Substitutions in a nanobody designed against a DnaA C-terminal domain-containing protein

The target, from a chromosomal replication initiator DnaA C-terminal domain-containing protein of Alistipes indistinctus: MQKIVERYAAACGFSLEEIIGSSRRSDLSIVRQLIWKRLRDRHASCVELTRLFNRRSHSVIVHGIQRAEGLLEIGDRKALGYQKRMDDV

The starting binder, a nanobody (VHH): QVQLVEYGGGSVQAGGYLRLSCVASGSISSILAMGWYRQAPGKERELVASISRRGYIYYADSVKGRFTISRDNAKNTVYLQMNSLKPEDTAVYYCAARVSYYSDYDYWGQGTQVTVSS

Predicted structure:
């Protein structure tokens, strides 16, 4: 799991350390939540995601995925751009 | 394959209210989001508010706190409640629908005029 997270992060211009960390920068938050969605769509467990990203609860992951889905649905330009970069991985 | 019809435009004085509605028909299950664009004379069309299939909502900064978007799924209708209207809100308002994750809003109504006089 960690290796694929690193590849997705790098495609979006972030290091593994930045992406699994706690920074709340707007672009970093969007990319993190898109990675969570992509991994959940590929059957990664919320427990594994919570541990890797050092979050205090599964609900953080669930809400982040819901936000990513909403951003993609309304056509948020940043979310669409980052998703396209991840598709190239 | 999606048809959109707007209702509710008109003229009001500054500080007034209007409620727009947009009825969708056709391939409704393919709609990811519906929203409202506006275009004032001499300006580019801008996204004012949008609501996604999952209920995620966007507002442009210029309308936050004054406009409210909502949806009635039973009627396939999206509403824009416009409160505290300003002359700067004067524009043609277009309902739009997005059906693809990789494109902009593809389906459009014919537009409805909103005029706010001072």
């Amino acid at each position: 799991m960690q290796k694929i997270v690193e590849r997705y992060a790098a495609a979006c211009g972030f290091s593994l350390e930045e992406i699994i960390g706690s920074s709340r920068r707007s672009d970093l938050s969007i990319v993190r939540q898109l990675i969570w969605k992509r991994l959940r769509d590929r059957h990664a467990s919320c427990v594994e995601l919570t541990r890797l990203f050092n979050r205090r609860s599964h609900s953080v992951i669930v809400h982040g995925i819901q936000r990513a889905e909403g951003l993609l649905e309304i056509g948020d330009r940043k979310a669409l751009g980052y998703q396209k970069r991840m598709d190239d991985v | 394959q999606v048809q959109l019809v707007e209702y509710g435009g008109g003229s009001v004085q500054a500080g007034g209210y209007l409620r727009l509605s947009c009825v969708a028909s056709g391939s409704i299950s393919s709609i990811l989001a519906m929203g409202w664009y506006r275009q004032a004379p001499g300006k580019e069309r801008e996204l004012v508010a949008s609501i996604s299939r999952r209920g995620y909502i966007y507002y442009a900064d210029s309308v936050k706190g004054r406009f409210t978007i909502s949806r009635d799924n039973a009627k396939n209708t999206v509403y824009l409640q416009m409160n505290s209207l300003k002359p700067e809100d004067t524009a043609v308002y277009y309902c739009a629908a997005r059906v693809s994750y990789y494109s902009d809003y593809d389906y459009w109504g014919q537009g409805t005029q909103v005029t706010v006089s001072s």

The site covers a helical stretch of the target carrying R67 and G70 to I74, a short loop at G75 and D76, and helical R77 and L80 beyond it. All three of the binder's recognition loops, CDR1, CDR2 and CDR3, reach this surface. Residues are numbered sequentially along each chain, without an antibody scheme. Nothing here is measured in a lab: every structure and every outcome is a computer prediction. Each round makes substitutions in the best binder so far, which we call the reference.

1. Should Y to M at position 102, together with Y to G at position 105, make the binder hold the target less well? Yes, predicted binding is worse than the reference. Both positions lie in CDR3. Y102 only brushes the target's Q83 and D87, whereas Y105 hydrogen-bonds to the backbone of the target's I74. Glycine has no side chain to offer there, which may be the larger cost, but the variant cannot be placed reliably and the two effects cannot be separated. We keep the starting design.

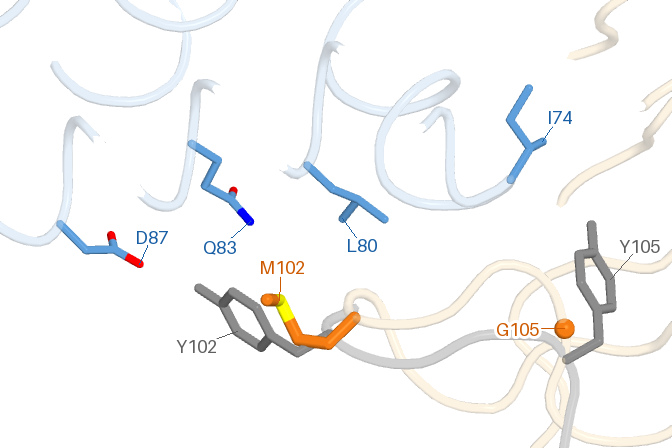
Y to M at position 102 and Y to G at position 105 near the target's I74, L80, Q83 and D87, with old side chains gray, new ones orange and target residues blue. Only one of the repeated predictions is pictured each time, with dashes for its possible hydrogen bonds; some don't hold up in repeat predictions, and the text doesn't count them.

2. What is your verdict on R to G at position 54 with Y to S at position 102: a help, a hindrance, or neither? A help, by prediction. In CDR2, R54 forms a salt bridge with the target's E69, lies against its E73 and hydrogen-bonds to E73 through the backbone. G54 keeps only that backbone bond. In CDR3, S102 makes no lasting contact where tyrosine made a faint one. These losses do not explain the gain, though they suggest that the E69 salt bridge is dispensable. Both substitutions enter the reference.

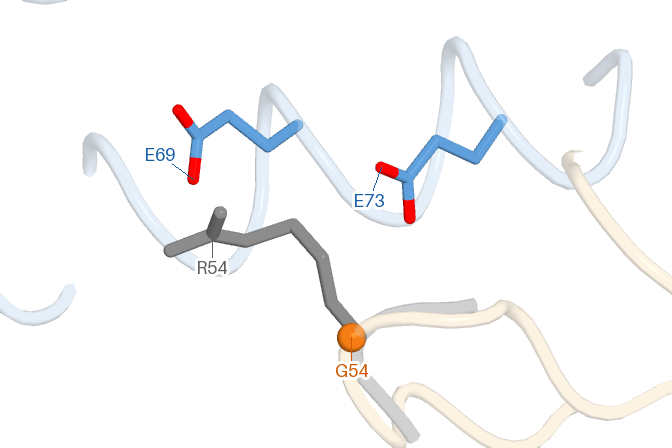
R to G at position 54, shown with the target's E69 and E73.

3. Would you class S to Y at position 52 with R to V at position 98 as affinity-enhancing, affinity-reducing, or neutral? Strongly affinity-reducing, in the model. S52 in CDR2 sits against the target's E73 and hydrogen-bonds to it. R98 in CDR3 bonds to the backbone of the target's L72 and E73 and rests on I74 and G75. Tyrosine may be too large for the serine's place, and valine's side chain cannot hydrogen-bond. No dependable complex emerges to tell us which matters, and the reference stands.

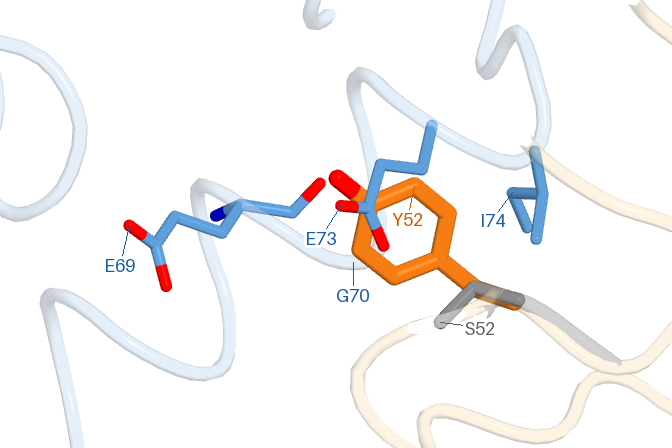
S to Y at position 52, laid onto the earlier design's pose, with the target's E69, G70, E73 and I74.

4. Does S to D at position 50, with Y to R at position 101, improve, impair, or maintain binding? It is predicted to impair it severely. S50 in CDR2 touches the target's I74, and Y101 in CDR3 lies against its L72 and E73. The variant's position on the target is uncertain, but each substitution puts a charge beside a hydrocarbon side chain, where shedding water is costly. Either could be responsible, and neither is kept.

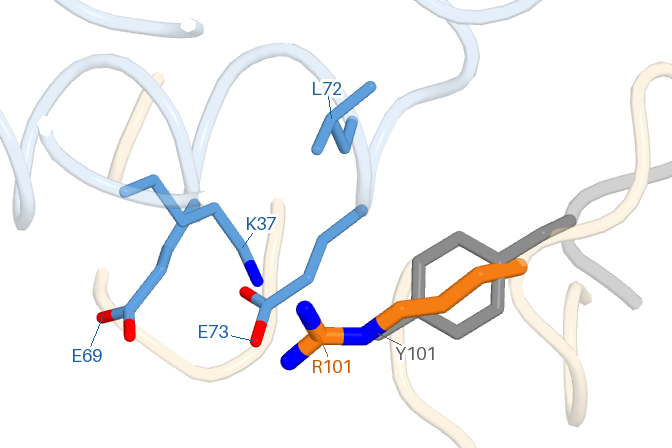
Y to R at position 101, shown with the target's K37, E69, L72 and E73.

5. Would R to K at position 53, with R to Y at position 98, compromise the binder's hold? Yes, the predicted hold is far weaker. In the reference, R53 of CDR2 forms a salt bridge with the target's E73. Lysine keeps the charge but has a shorter reach and fewer hydrogen-bond donors. Tyrosine at 98 puts a rigid ring where a flexible arginine reaches the target's backbone. With no trustworthy structure, both remain suspects, and both are dropped.

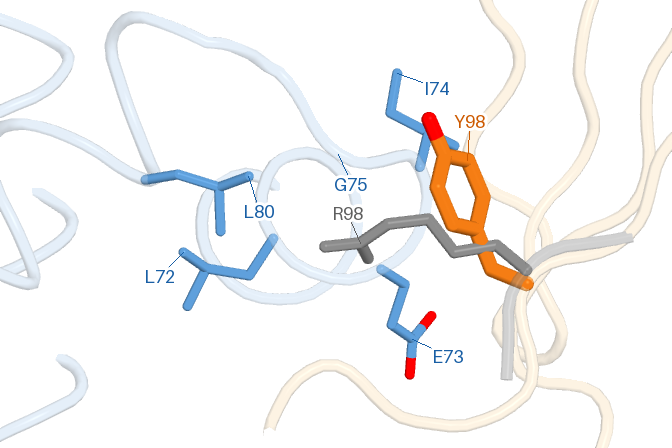
R to Y at position 98, laid onto the earlier design's pose, with the target's L72, E73, I74, G75 and L80.

6. Is the variant with A to T at position 33 a stronger binder? No, it is predicted to be much weaker. A33 in CDR1 sets its methyl group against the target's I74. Threonine adds a branch and a hydroxyl, and the model no longer settles on a binding arrangement. We can infer that this spot tolerates extra bulk or polarity poorly. Alanine stays.

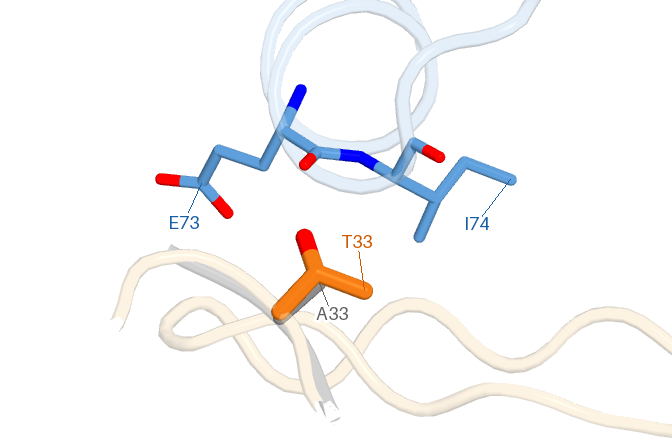
A to T at position 33, laid onto the earlier design's pose, with the target's E73 and I74.

7. Should Y to S at position 56, with Y to F at position 105, bind worse than the reference? Yes, far worse according to the prediction. Y56 in CDR2 spreads across the target's G70, L71 and I74, a surface that serine is too small to cover. Y105 rests on I74 and bonds to its backbone, and phenylalanine keeps the ring but lacks the hydroxyl. Either loss could account for a complex that is no longer well defined. We retain both tyrosines.

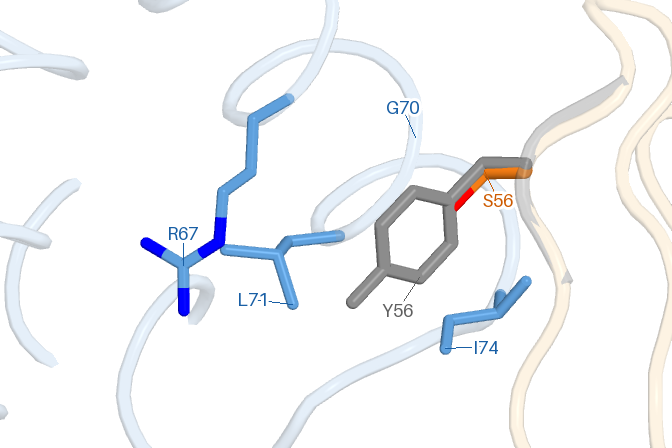
Y to S at position 56, laid onto the earlier design's pose, with the target's R67, G70, L71 and I74.

8. Is L to H at position 32 a help, a hindrance, or neither? A large hindrance to predicted binding. L32 in CDR1 leans against the target's E73. Histidine might seem a natural partner for glutamate, yet the variant finds no convincing fit. Perhaps leucine's nonpolar shape suits the space beside E73 in a way that a flat, polar ring does not. Leucine remains in the reference.

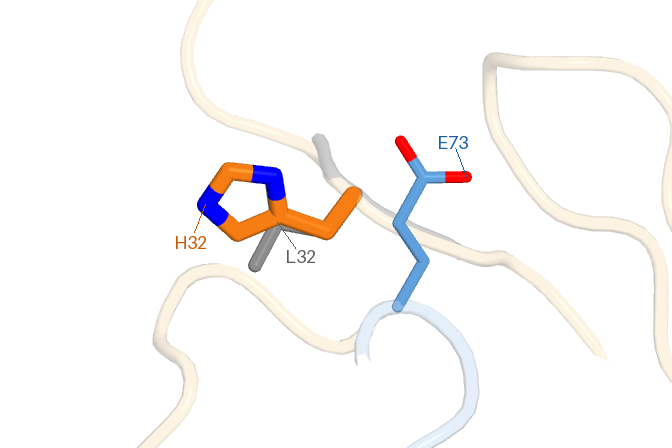
L to H at position 32, shown with the target's E73.

9. How would you classify A to G at position 33: enhancing, reducing, or neutral for affinity? Sharply reducing, as computed. Glycine removes the methyl group that meets the target's I74 and may also loosen CDR1, and the binder's placement becomes unreliable. Taken with threonine in round 6, this suggests a closely fitted spot that needs a side chain, but only a small one. A33 is kept.

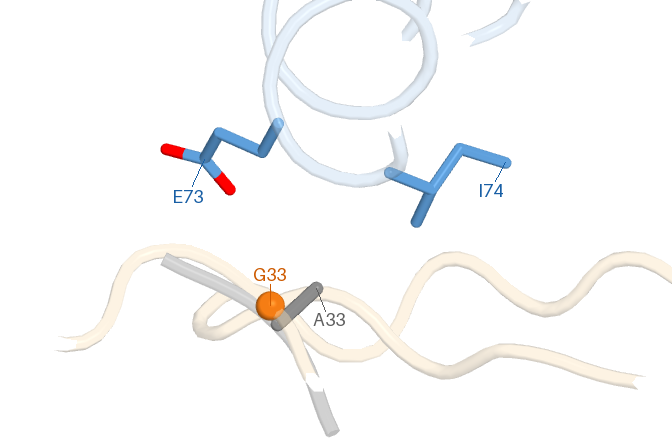
A to G at position 33, shown with the target's E73 and I74.

10. Do you expect Y to Q at position 58, with R to N at position 98, to improve, impair, or maintain binding? The prediction is that it improves. Q58 in CDR2 touches the target's I74, as the tyrosine did. N98 keeps the hydrogen bond to the backbone of E73 but gives up arginine's contacts with L72, I74 and G75. Elsewhere, the binder's R53 now lies against E73 and its S103 against R77, while G54 loses its backbone bond to E73. The smaller side chains may let the loops settle differently, though neither can be credited alone. This variant becomes the reference.

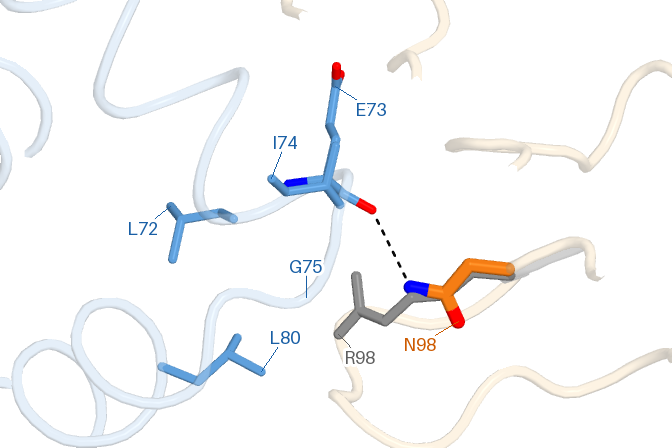
R to N at position 98, shown with the target's L72, E73, I74, G75 and L80.

11. Would N to L at position 98 loosen the binder's grip? Yes, greatly, in the prediction, and no clear binding arrangement survives. Leucine is close to asparagine in size, but its side chain cannot bond to the backbone of the target's E73. Since arginine and asparagine both make that bond, a suitably placed polar group probably matters here. We keep N98.

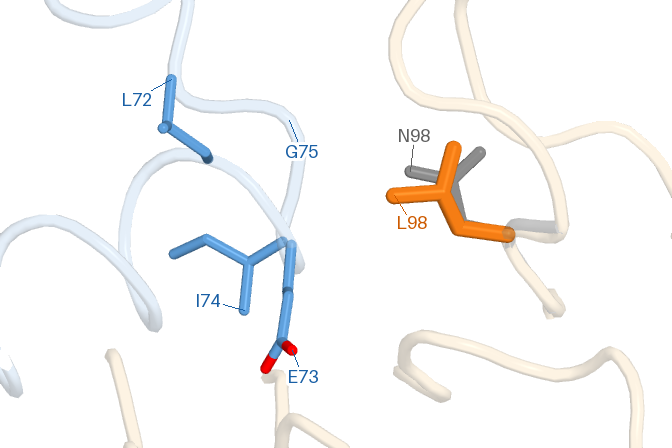
N to L at position 98, laid onto the earlier design's pose, with the target's L72, E73, I74 and G75.

12. Does S to Q at position 102 give a stronger binder? No, it is predicted to bind about as well. In the current reference, S102 just grazes the target's I74, G75 and L80, and glutamine does the same. The position appears to sit at the rim of the interface, where a longer polar side chain changes little. The reference keeps its serine.

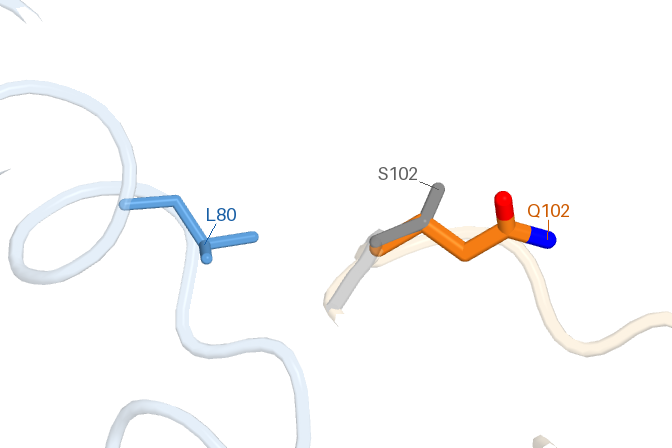
S to Q at position 102, shown with the target's L80.

13. Should we expect worse binding from S to I at position 102 with Y to M at position 105? Yes, the modelled binding is far worse. Isoleucine brings a branched, nonpolar group to a position with only glancing contacts. Methionine cannot reproduce either the ring that Y105 lays on the target's I74 or its bond to that residue's backbone. This makes position 105 the likelier cause, but the structure is too uncertain to clear isoleucine. Neither substitution goes forward.

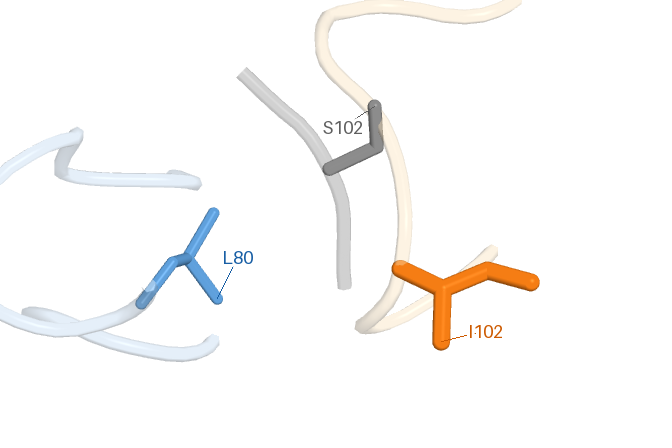
S to I at position 102, laid onto the earlier design's pose, with the target's L80.

14. What do you make of R to Q at position 53 with N to H at position 98: help, hindrance, or neither? A major hindrance, by the model's account. Q53 still touches the target's E73, but a neutral hydrogen bond replaces the salt bridge. H98 keeps the bond to the E73 backbone and adds contact with I74, while the binder's Y105 loses both its contact and its bond with I74. Histidine may be crowding out the tyrosine, or the missing charge may be the problem. Either way, preserving the bond at 98 is not enough, and the reference is unchanged.

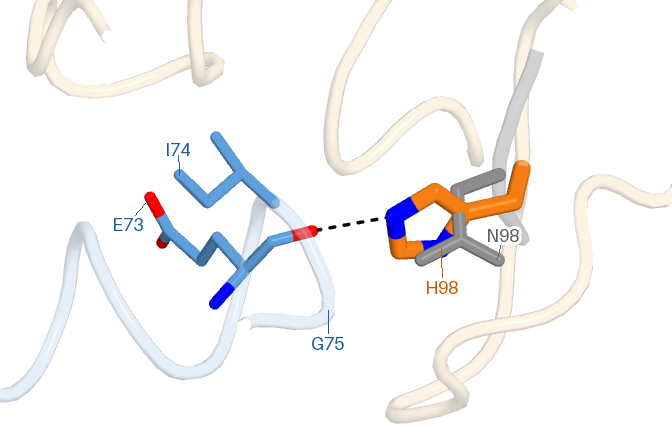
N to H at position 98, shown with the target's E73, I74 and G75.

15. Is S to V at position 50 affinity-enhancing, affinity-reducing, or neutral? It is predicted to enhance affinity. In this reference, S50 hardly reaches the target's I74, whereas valine sits firmly against it. A small hydrophobic side chain probably completes the nonpolar surroundings of I74, a reading that also fits the poor result of the pair containing aspartate in round 4. V50 joins the reference.

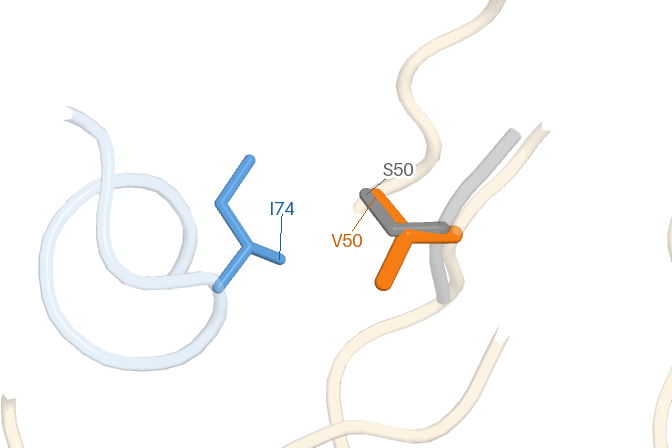
S to V at position 50, shown with the target's I74.

16. Will S to Q at position 102, with Y to G at position 105, improve, impair, or maintain binding? It impairs predicted binding. Q102 only skims the target's G75 and L80, and G105 loses the tyrosine's contact and hydrogen bond with I74. The binder gains contacts from S52 to E73, a bond from N98 to the I74 backbone and a salt bridge from D104 to R77, apparently without making up the loss. Glutamine alone was neutral in round 12, so removing Y105 is the probable cause. We discard the pair.

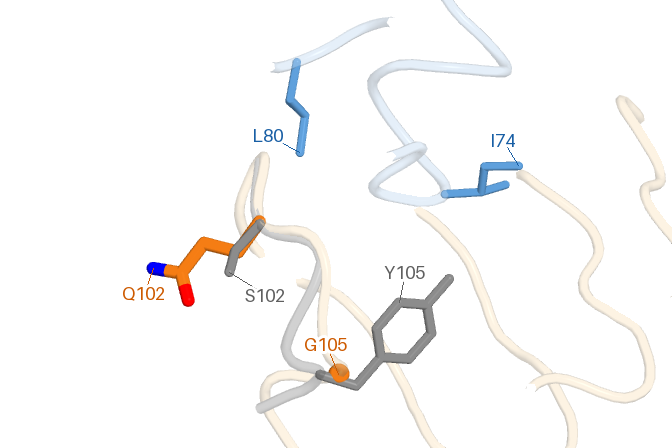
S to Q at position 102 and Y to G at position 105, shown with the target's I74 and L80.

The best design overall is the one from round 15: QVQLVEYGGGSVQAGGYLRLSCVASGSISSILAMGWYRQAPGKERELVAVISRGGYIQYADSVKGRFTISRDNAKNTVYLQMNSLKPEDTAVYYCAANVSYSSDYDYWGQGTQVTVSS

It carries S to V at position 50, R to G at position 54, Y to Q at position 58, R to N at position 98 and Y to S at position 102. Its predicted binding is far better than that of the starting design, and its modelled interface is moderately confident.

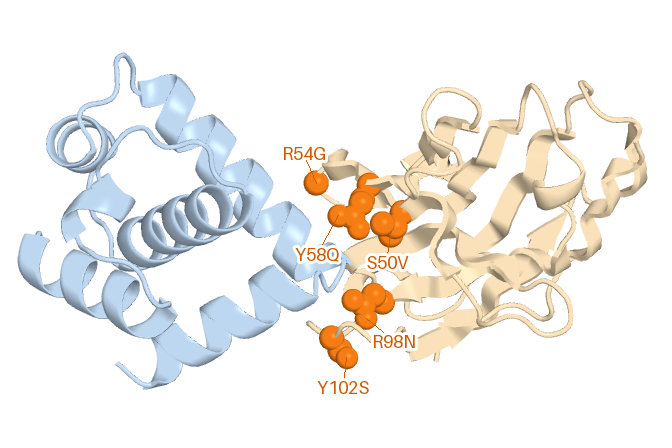
The whole final complex, with the target pale blue, the binder pale orange and side chains that differ from the start as orange spheres.

So what does this target want? The predictions favor a binder built around the target's E73 and I74. For E73, they favor a positive R53, a small hydrogen-bonding S52 and a nonpolar L32, with N98 bonding to its backbone and Y101 lying across it and L72. For I74, they favor the closely fitted A33 and hydrophobic V50, with Q58 alongside, the broad ring of Y56 extending over R67, G70 and L71, and Y105 supplying both a ring and a backbone hydrogen bond. The evidence is most direct at binder positions 32, 33, 50 and 98, where single substitutions change the outcome, and the other preferences rest on contacts and paired substitutions. Position 102 accepts serine or glutamine, and salt bridges to the target's E69 and R77 appear unnecessary. The predictions argue against threonine or glycine at 33, histidine at 32, leucine at 98 and replacing Y105, and more tentatively against rings at 98, a charge at 50 or giving up R53.